Mutations in a minibinder against a bacterial RrF2 family transcriptional regulator

Target sequence: MRLSTRGRYGMRVLLELALNYGKGPISVKEISKKQGLSKGYVEHIIVALQKAGIVKTIRGKEGGCSLAREPAKISVAEALNVLEGPLSPVECIEDIRLCRRVKVCAVRDVWVGLKTTIENFLRSITLADLVKIHREKIGSEQILMYYI

Starting binder, the first template: GGEDEEKEKQLKRQIKPIKKILKQLKKIKEDDDDVKKRKKFGKDNIEFIEENDDLEEIIDLAEDVKELMEFFLEYVKKRKKKKNQ

A model of the two together, with the target as the first chain:
């Protein structure tokens, strides 16, 4: 299953917050402008990330949004789990009751292998890695944002 | 610093399984004969794939993940070259 619009746009919001980490809060308006996303959609994403403890908001004239932790301490797996929920190729991997009839199924072993591979990879990549890629302009930011 | 070295080794280990998985998925898709599929994978396995919607979408996901892994591997390799200069 491809990442949803929420997942892709959520990762773009997180990249902007990671790029600005340590420079004070950044407004929803500025994130919206830099990422080409509507303010309402950015706000929706920020609420979800704030509830999960990935983003914090600061009220007032000088307020805005920032990451609640260092970019190096936030994996892409954690971020996508908040934005998309569990990343599974098929639903029966996530619910053992659905999987009982296929527990000896060779195709299910392929699905579990795929899920494990995706999770291990995403767990190994942090928001700091995304920032480094973006700043070095290796492989263009357009390629990275297309897949995330 | 061996962070880039360790990341490269980890990515290489991750790419191998995804390539094997893609081969298996594409072979399942290429069999157009329902009798052949049922003999090879069993009726329950074919129904399992069909109930979980589109095998093509799953293959697309696996290909996207592989391409992203290869992108990050090339990024780590290029970063290692920069440090050696």
């Amino acid at each position: 299953m491809r990442l949803s619009t929420r997942g892709r746009y959520g990762m773009r919001v997180l990249l902007e917050l990671a790029l600005n980490y340590g420079k004070g809060p950044i407004s929803v308006k500025e994130i919206s402008k830099k990422q080409g996303l509507s303010k309402g959609y950015v706000e929706h994403i920020i609420v979800a990330l704030q509830k999960a403890g990935i983003v914090k908001t600061i009220r007032g004239k000088e307020g805005g949004c920032s990451l609640a932790r260092e970019p190096a301490k936030i994996s892409v797996a954690e971020a996508l789990n908040v934005l998309e929920g569990p990343l599974s190729p098929v639903e029966c991997i996530e619910d053992i009751r659905l999987c009982r009839r296929v527990k000896v199924c060779a195709v299910r072993d392929v699905w579990v292998g795929l899920k494990t591979t995706i999770e291990n990879f995403l767990r190994s990549i942090t928001l700091a890695d995304l920032v480094k890629i973006h700043r070095e302009k290796i492989g263009s930011e357009q390629i990275l944002m297309y897949y995330i | 610093g061996g962070e880039d070295e360790e990341k490269e080794k980890q990515l290489k280990r991750q790419i191998k399984p995804i390539k094997k998985i893609l081969k298996q998925l594409k072979k399942i898709k290429e069999d157009d004969d329902d009798v052949k599929k049922r003999k090879k994978f069993g009726k329950d396995n074919i129904e399992f794939i069909e109930e979980n919607d589109d095998l093509e979408e799953i293959i697309d996901l696996a290909e996207d993940v592989k391409e992203l892994m290869e992108f990050f591997l090339e990024y780590v390799k290029k970063r290692k070259k920069k440090k050696n200069q």

The structures and binding effects described here are computed estimates that only experiments could confirm.

Trial 1. Q: On binder helix 1, L11 rests against target F121, while Q14 touches F121 and hydrogen bonds to the backbone of target N120. On helix 2, A62 grazes target L114. What does L11W/Q14L/A62Y do?

A: Predicted affinity falls sharply, and the template stays. The binder cannot be placed reliably, so its new contacts are unknown. Two bulky rings may crowd the interface, and leucine cannot make the glutamine's hydrogen bond, but these effects cannot be separated.

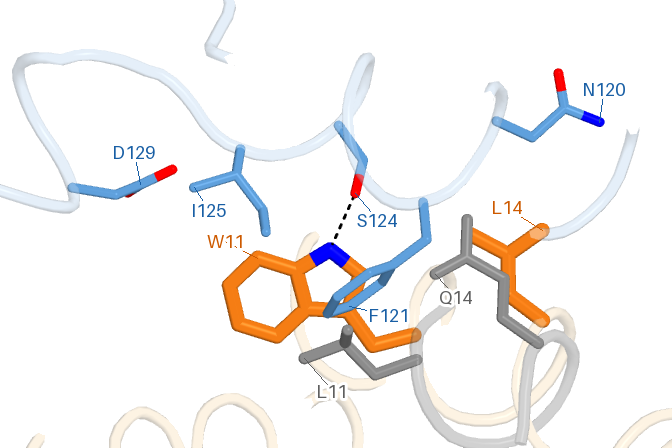
Q14L and L11W near target N120, F121 and S124, with old side chains in gray, new ones in orange and target residues in blue. These views use one predicted model apiece and draw its polar contacts as dashes; the description keeps to bonds found in a majority of the models.

Trial 2. Q: Binder Q10 brushes target S124. On helix 2, M69 contacts target T117 and F121, and Y75 lies against target I133, E136 and I138. How does Q10A/M69H/Y75K fare?

A: It is a far poorer predicted binder and is dropped. No dependable pose emerges. A polar histidine may suit the surface around target F121 less well than flexible, nonpolar methionine, though any of the three mutations could contribute.

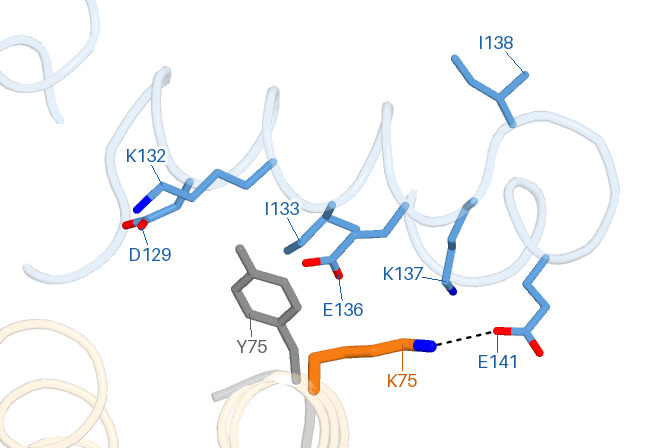
Y75K with target K132, I133, E136 and I138.

Trial 3. Q: I28, in binder helix 1, makes only glancing contact with target V107. What is the effect of I28P?

A: The mutation is predicted to be deleterious and is not kept. P28 has no consistent target contact, and binder L61 loses target M1. Proline lacks the backbone NH that a helix uses for hydrogen bonding, so it may distort helix 1 and shift the binder's fit.

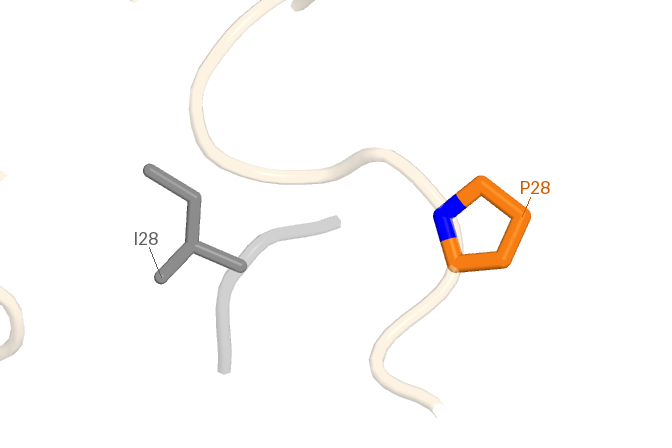
I28P, with the old binder laid onto the new pose and no target residue near enough to draw.

Trial 4. Q: R79, late in binder helix 2, sits close to another positive residue, target K132. What happens with R79K?

A: The modelled interaction gets weaker, so R79 stays. Lysine leaves a positive charge beside target K132, presumably preserving the repulsion. The contacts do not explain why it does worse than arginine.

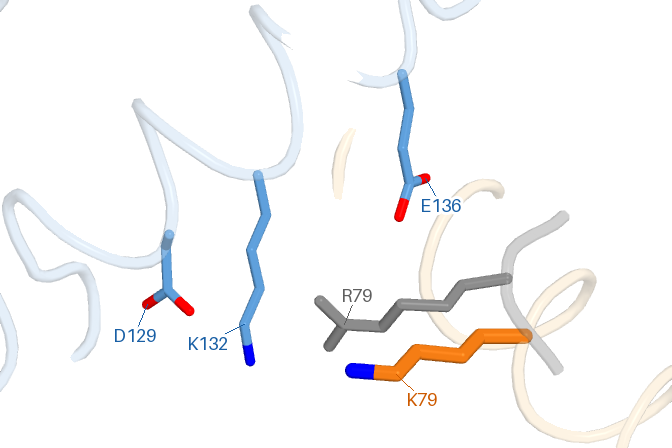
R79K with target D129, K132 and E136.

Trial 5. Q: Binder Q14 lies against target F121 and hydrogen bonds to the backbone of target N120. What does Q14H do on its own?

A: Predicted affinity rises, and this design becomes the template. H14 packs against target N120 and F121 and hydrogen bonds to target S124. Histidine probably suits this partly aromatic, partly polar site because it combines a flat ring with nitrogens that can hydrogen bond.

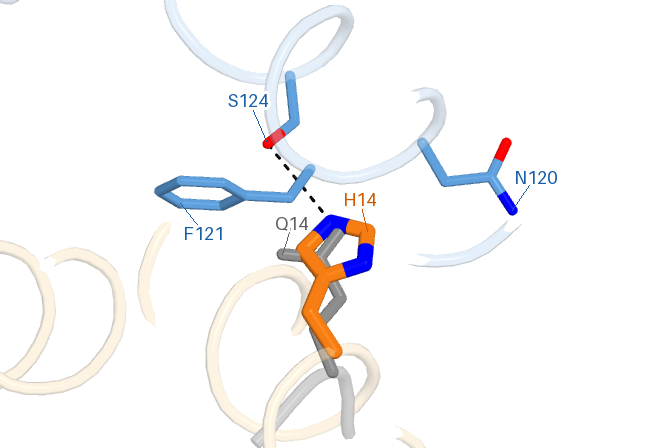
Q14H with target N120, F121 and S124.

Trial 6. Q: K39, in binder helix 1, has no regular contact with the target. How does K39S compare with the template?

A: It is predicted to be neutral and is not adopted. S39 makes no regular contact either, which probably explains the tolerance. Binder L25 and F48 lose target W111, and F48 also loses target C92, at no evident cost.

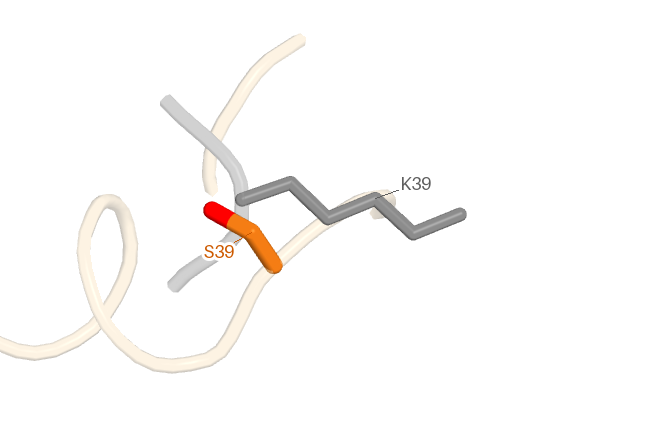
K39S, with no target residue close enough to draw.

Trial 7. Q: K78, in binder helix 2, also lacks a steady partner on the target. What follows from K78R?

A: Predicted affinity is essentially unchanged, as is the template. R78 keeps the charge and finds no partner, so little change is plausible. Elsewhere, binder F71 gains target I143, while binder F48 and L61 lose target C92 and M1, respectively.

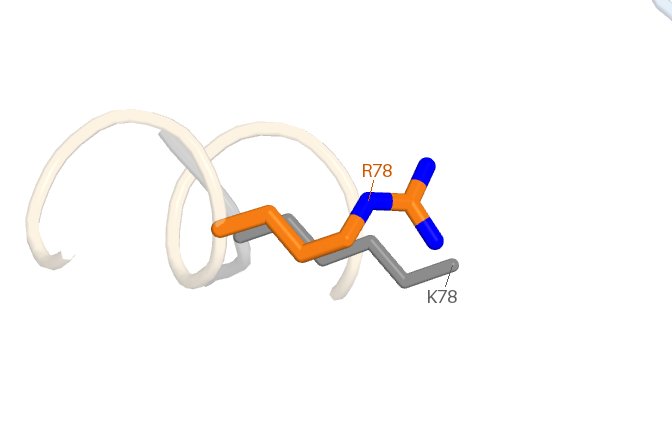
K78R, with no target residue within drawing range.

Trial 8. Q: Along binder helix 2, N52 touches target V90, M69 touches target F121, and F72 nestles among target F121, I125, L130, I133 and I148. What does N52S/M69F/F72Y do?

A: This variant is expected to be a much weaker binder and is discarded. Its placement is too uncertain to assign contacts. Tyrosine may bring a hydroxyl into a nonpolar pocket, and a rigid ring at 69 may crowd target F121, but neither mutation is tested alone.

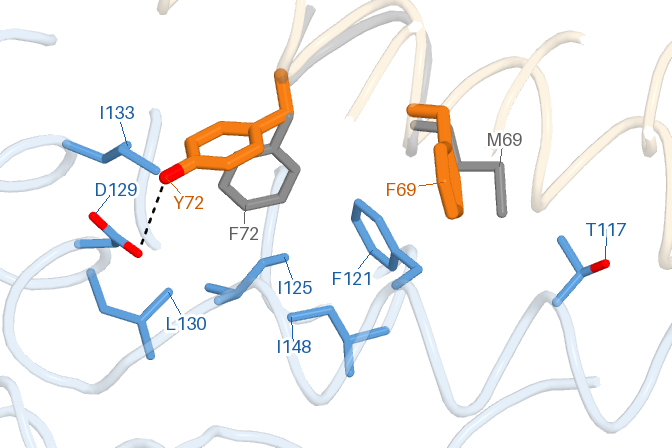
F72Y and M69F with target T117, F121, I125, L130 and I133.

Trial 9. Q: Binder L11 contacts target F121, binder E51 on helix 2 forms a salt bridge with target R101, and binder R79 lies against target K132. What is the result of L11S/E51D/R79L?

A: The modelled interaction gets far weaker, and the template stands. S11 and D51 make no steady target contacts, while L79 packs against target E136, to which binder Y75 no longer hydrogen bonds. Serine is probably too small and polar to cover F121, and aspartate may be too short to reach R101. Those losses could mask any benefit from removing the charge at 79.

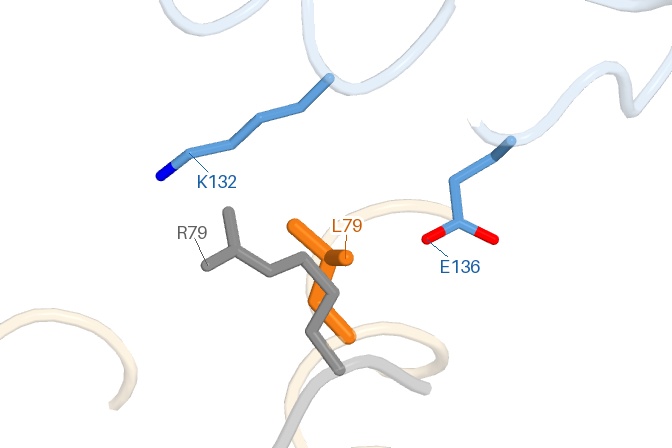
R79L with target K132 and E136.

Trial 10. Q: L55, in binder helix 2, sits against target W111. How does L55Y fare?

A: The mutation is predicted to be strongly deleterious and is rejected. Y55 has no lasting target contact, although binder Y75 gains target I138. The larger, stiffer tyrosine probably cannot fit where leucine meets the tryptophan, and it may also disturb the binder's own packing.

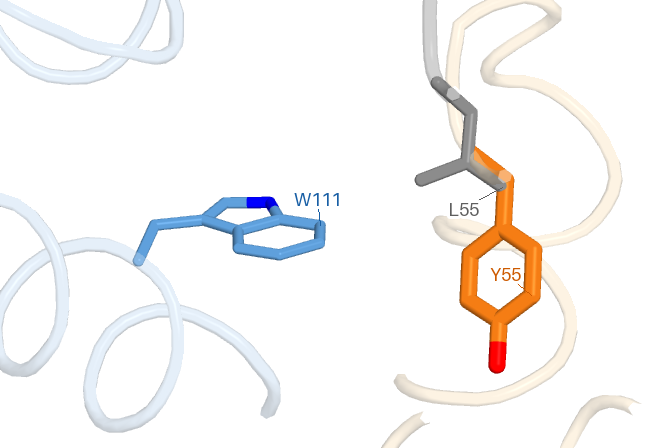
L55Y with target W111.

Trial 11. Q: Binder K26 and K39, on helix 1, have no steady target contacts, and R79 still lies against the like-charged target K132. What does K26R/K39S/R79F do?

A: The result is a better predicted binder, and all three mutations enter the template. R26 and S39 make no steady contacts, whereas F79 spreads across target K132, I133 and E136. Binder D4 gains a salt bridge to target K132, while binder F48 loses target C92 and W111, and binder Y75 loses its hydrogen bond to target E136. An uncharged ring at 79 plausibly relieves repulsion and covers nonpolar surface. K39S alone is predicted to be neutral, but R79F and K26R are not separated.

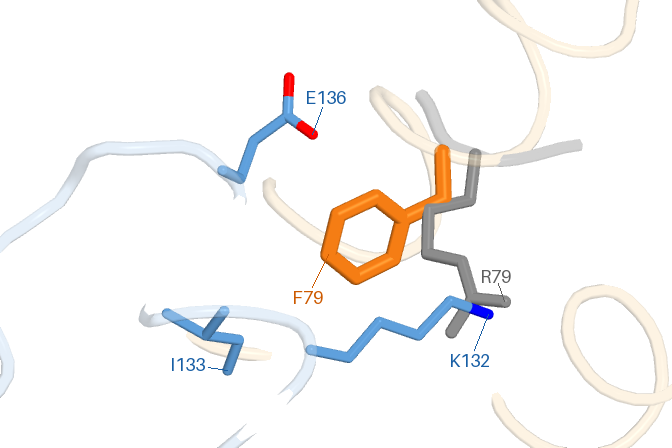
R79F with target K132, I133 and E136.

Trial 12. Q: L68, in binder helix 2, contacts target F121 and Y147. What is the effect of L68A?

A: The modelled interaction stays about the same, and L68 is retained. Alanine still touches target F121 but no longer reaches Y147, suggesting that this contact with Y147 contributes little.

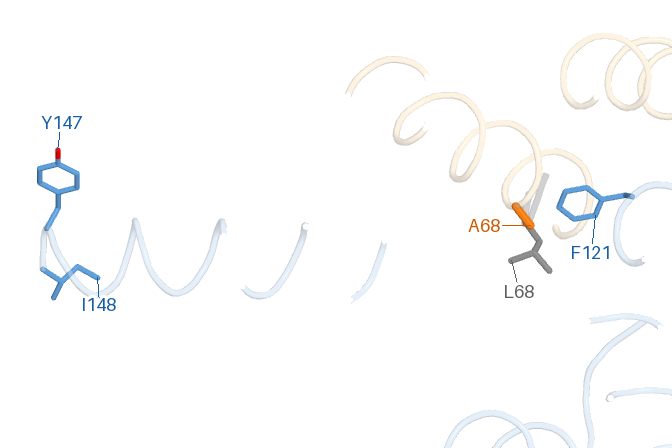
L68A with target F121, Y147 and I148.

Trial 13. Q: On binder helix 2, I58 meets target W111, E67 has no steady contact in the current template, and Y75 lies against target I133, E136 and I138. How does I58M/E67A/Y75K compare?

A: It is expected to be a stronger binder and becomes the template. M58 reaches target V107 as well as W111, A67 has no steady partner, and K75 keeps only target I133. Binder I21 gains target V110. Long, flexible methionine may fill this hydrophobic patch better than branched isoleucine, though the credit cannot be assigned to one mutation. Y75K also appears in trial 2, so the predicted loss there may stem from the other mutations or the different template.

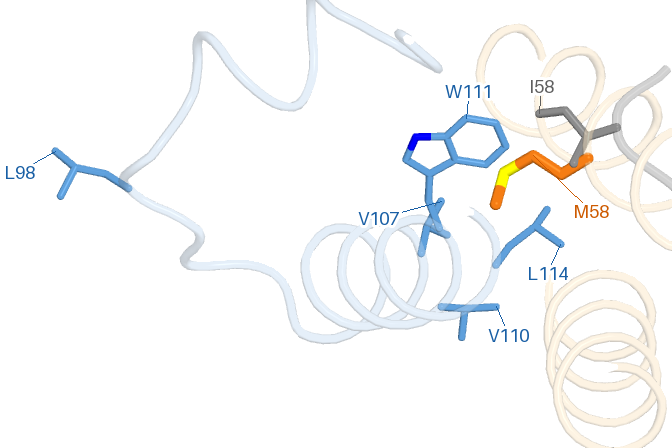
I58M with target V107, V110, W111 and L114.

Trial 14. Q: On binder helix 2, E51 now has no steady contact, L61 touches target M1 and I118, and K82 forms a salt bridge with target E136. What happens with E51I/L61K/K82A?

A: Predicted affinity falls, and none of the mutations is kept. I51 only skims target V104 and V107, K61 keeps target M1 but loses I118, and A82 gives up the salt bridge. A charge at the nonpolar site around 61 and the lost ion pair are both plausible costs. A new salt bridge from binder E47 to target R101 apparently does not compensate.

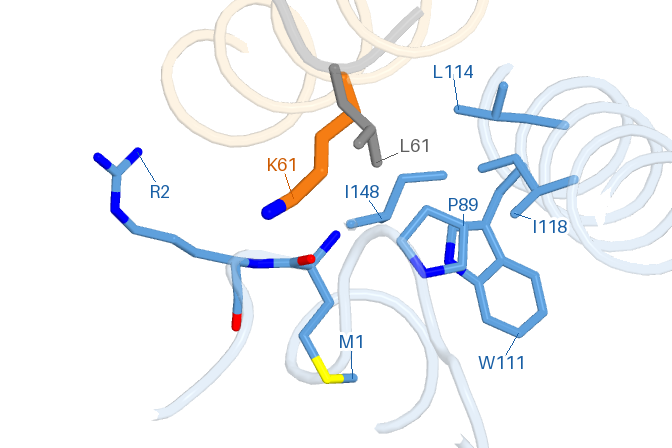
L61K with target M1, R2, L114 and I118.

Trial 15. Q: On binder helix 1, K7 hydrogen bonds to the backbone of target S124 and forms a salt bridge with target D129, while Q10 touches S124. On helix 2, F71 contacts target I133. What does K7A/Q10R/F71Y do?

A: This is a much poorer predicted binder, so the template stays. A7 loses its contacts, but R10 takes over both the hydrogen bond and the salt bridge. Y71 meets target I143 instead of I133. The replacement bonds may have poorer geometry, or the shifted ring may matter, but the contacts do not clearly account for so large a drop.

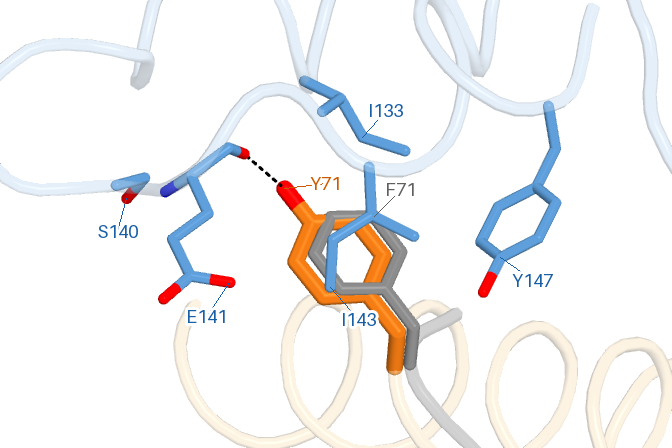
F71Y with target I133, I143 and Y147.

Trial 16. Q: Binder E51 remains without a steady partner on the target. What is the effect of E51L?

A: It is predicted to be neutral and is not carried forward. L51 packs against target K103 and V107, binder L55 gains target V107, and binder E47 forms a salt bridge with target R101. These additions may be too peripheral to matter, or may be offset by the loss of a well-solvated glutamate.

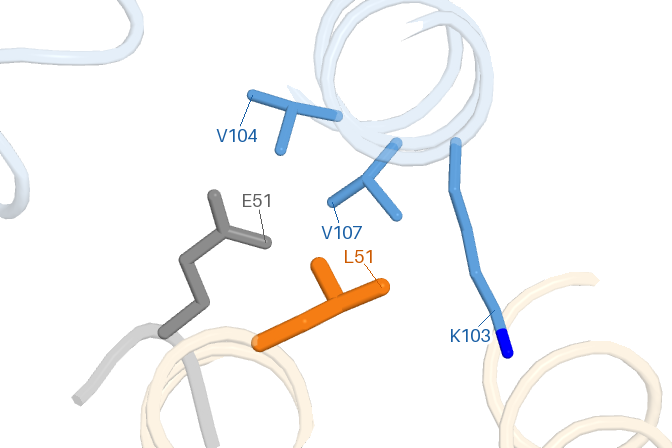
E51L with target K103, V104 and V107.

The best design overall is the template from trial 13, which carries Q14H/K26R/K39S/I58M/E67A/Y75K/R79F. It is a far better predicted binder than the starting design, and its interface is modelled with confidence.

Final binder: GGEDEEKEKQLKRHIKPIKKILKQLRKIKEDDDDVKKRSKFGKDNIEFIEENDDLEEMIDLAEDVKALMEFFLEKVKKFKKKKNQ

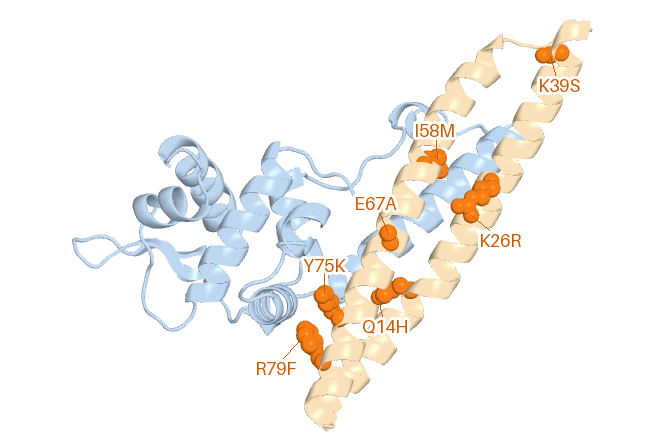
The whole final complex, with the target in pale blue, the binder in pale orange and side chains that differ from the start as orange spheres.

What does this target want from a binder? The predictions favor two intact helices that lay nonpolar side chains along its hydrophobic surface. Binder L11, M69 and F72 gather around target F121, with F72 also reaching target I125, L130 and I133, and F71 adjoining I133. Binder I18, I21, L25, I28, M58, L61, A62 and V65 cover the target stretch from A106 to I118. Many of these positions are changed only in combination or not at all, so their individual importance is inferred.

At the polar margins, the predictions favor histidine at binder position 14, where it can both pack and hydrogen bond. The best design also pairs binder K7, D4, K82 and D32 with target D129, K132, E136 and K103, respectively. Phenylalanine at 79 and methionine at 58 each belong to a favored combination, while binder positions 39, 51, 68 and 78 each tolerate a substitution with little predicted effect.

The predictions disfavor proline at binder position 28, tyrosine at 55 and lysine at 79. With less certainty, they also argue against replacing L11 or M69 with bulkier or polar residues, adding hydroxyls to F71 or F72, putting a charge at 61, or removing K7.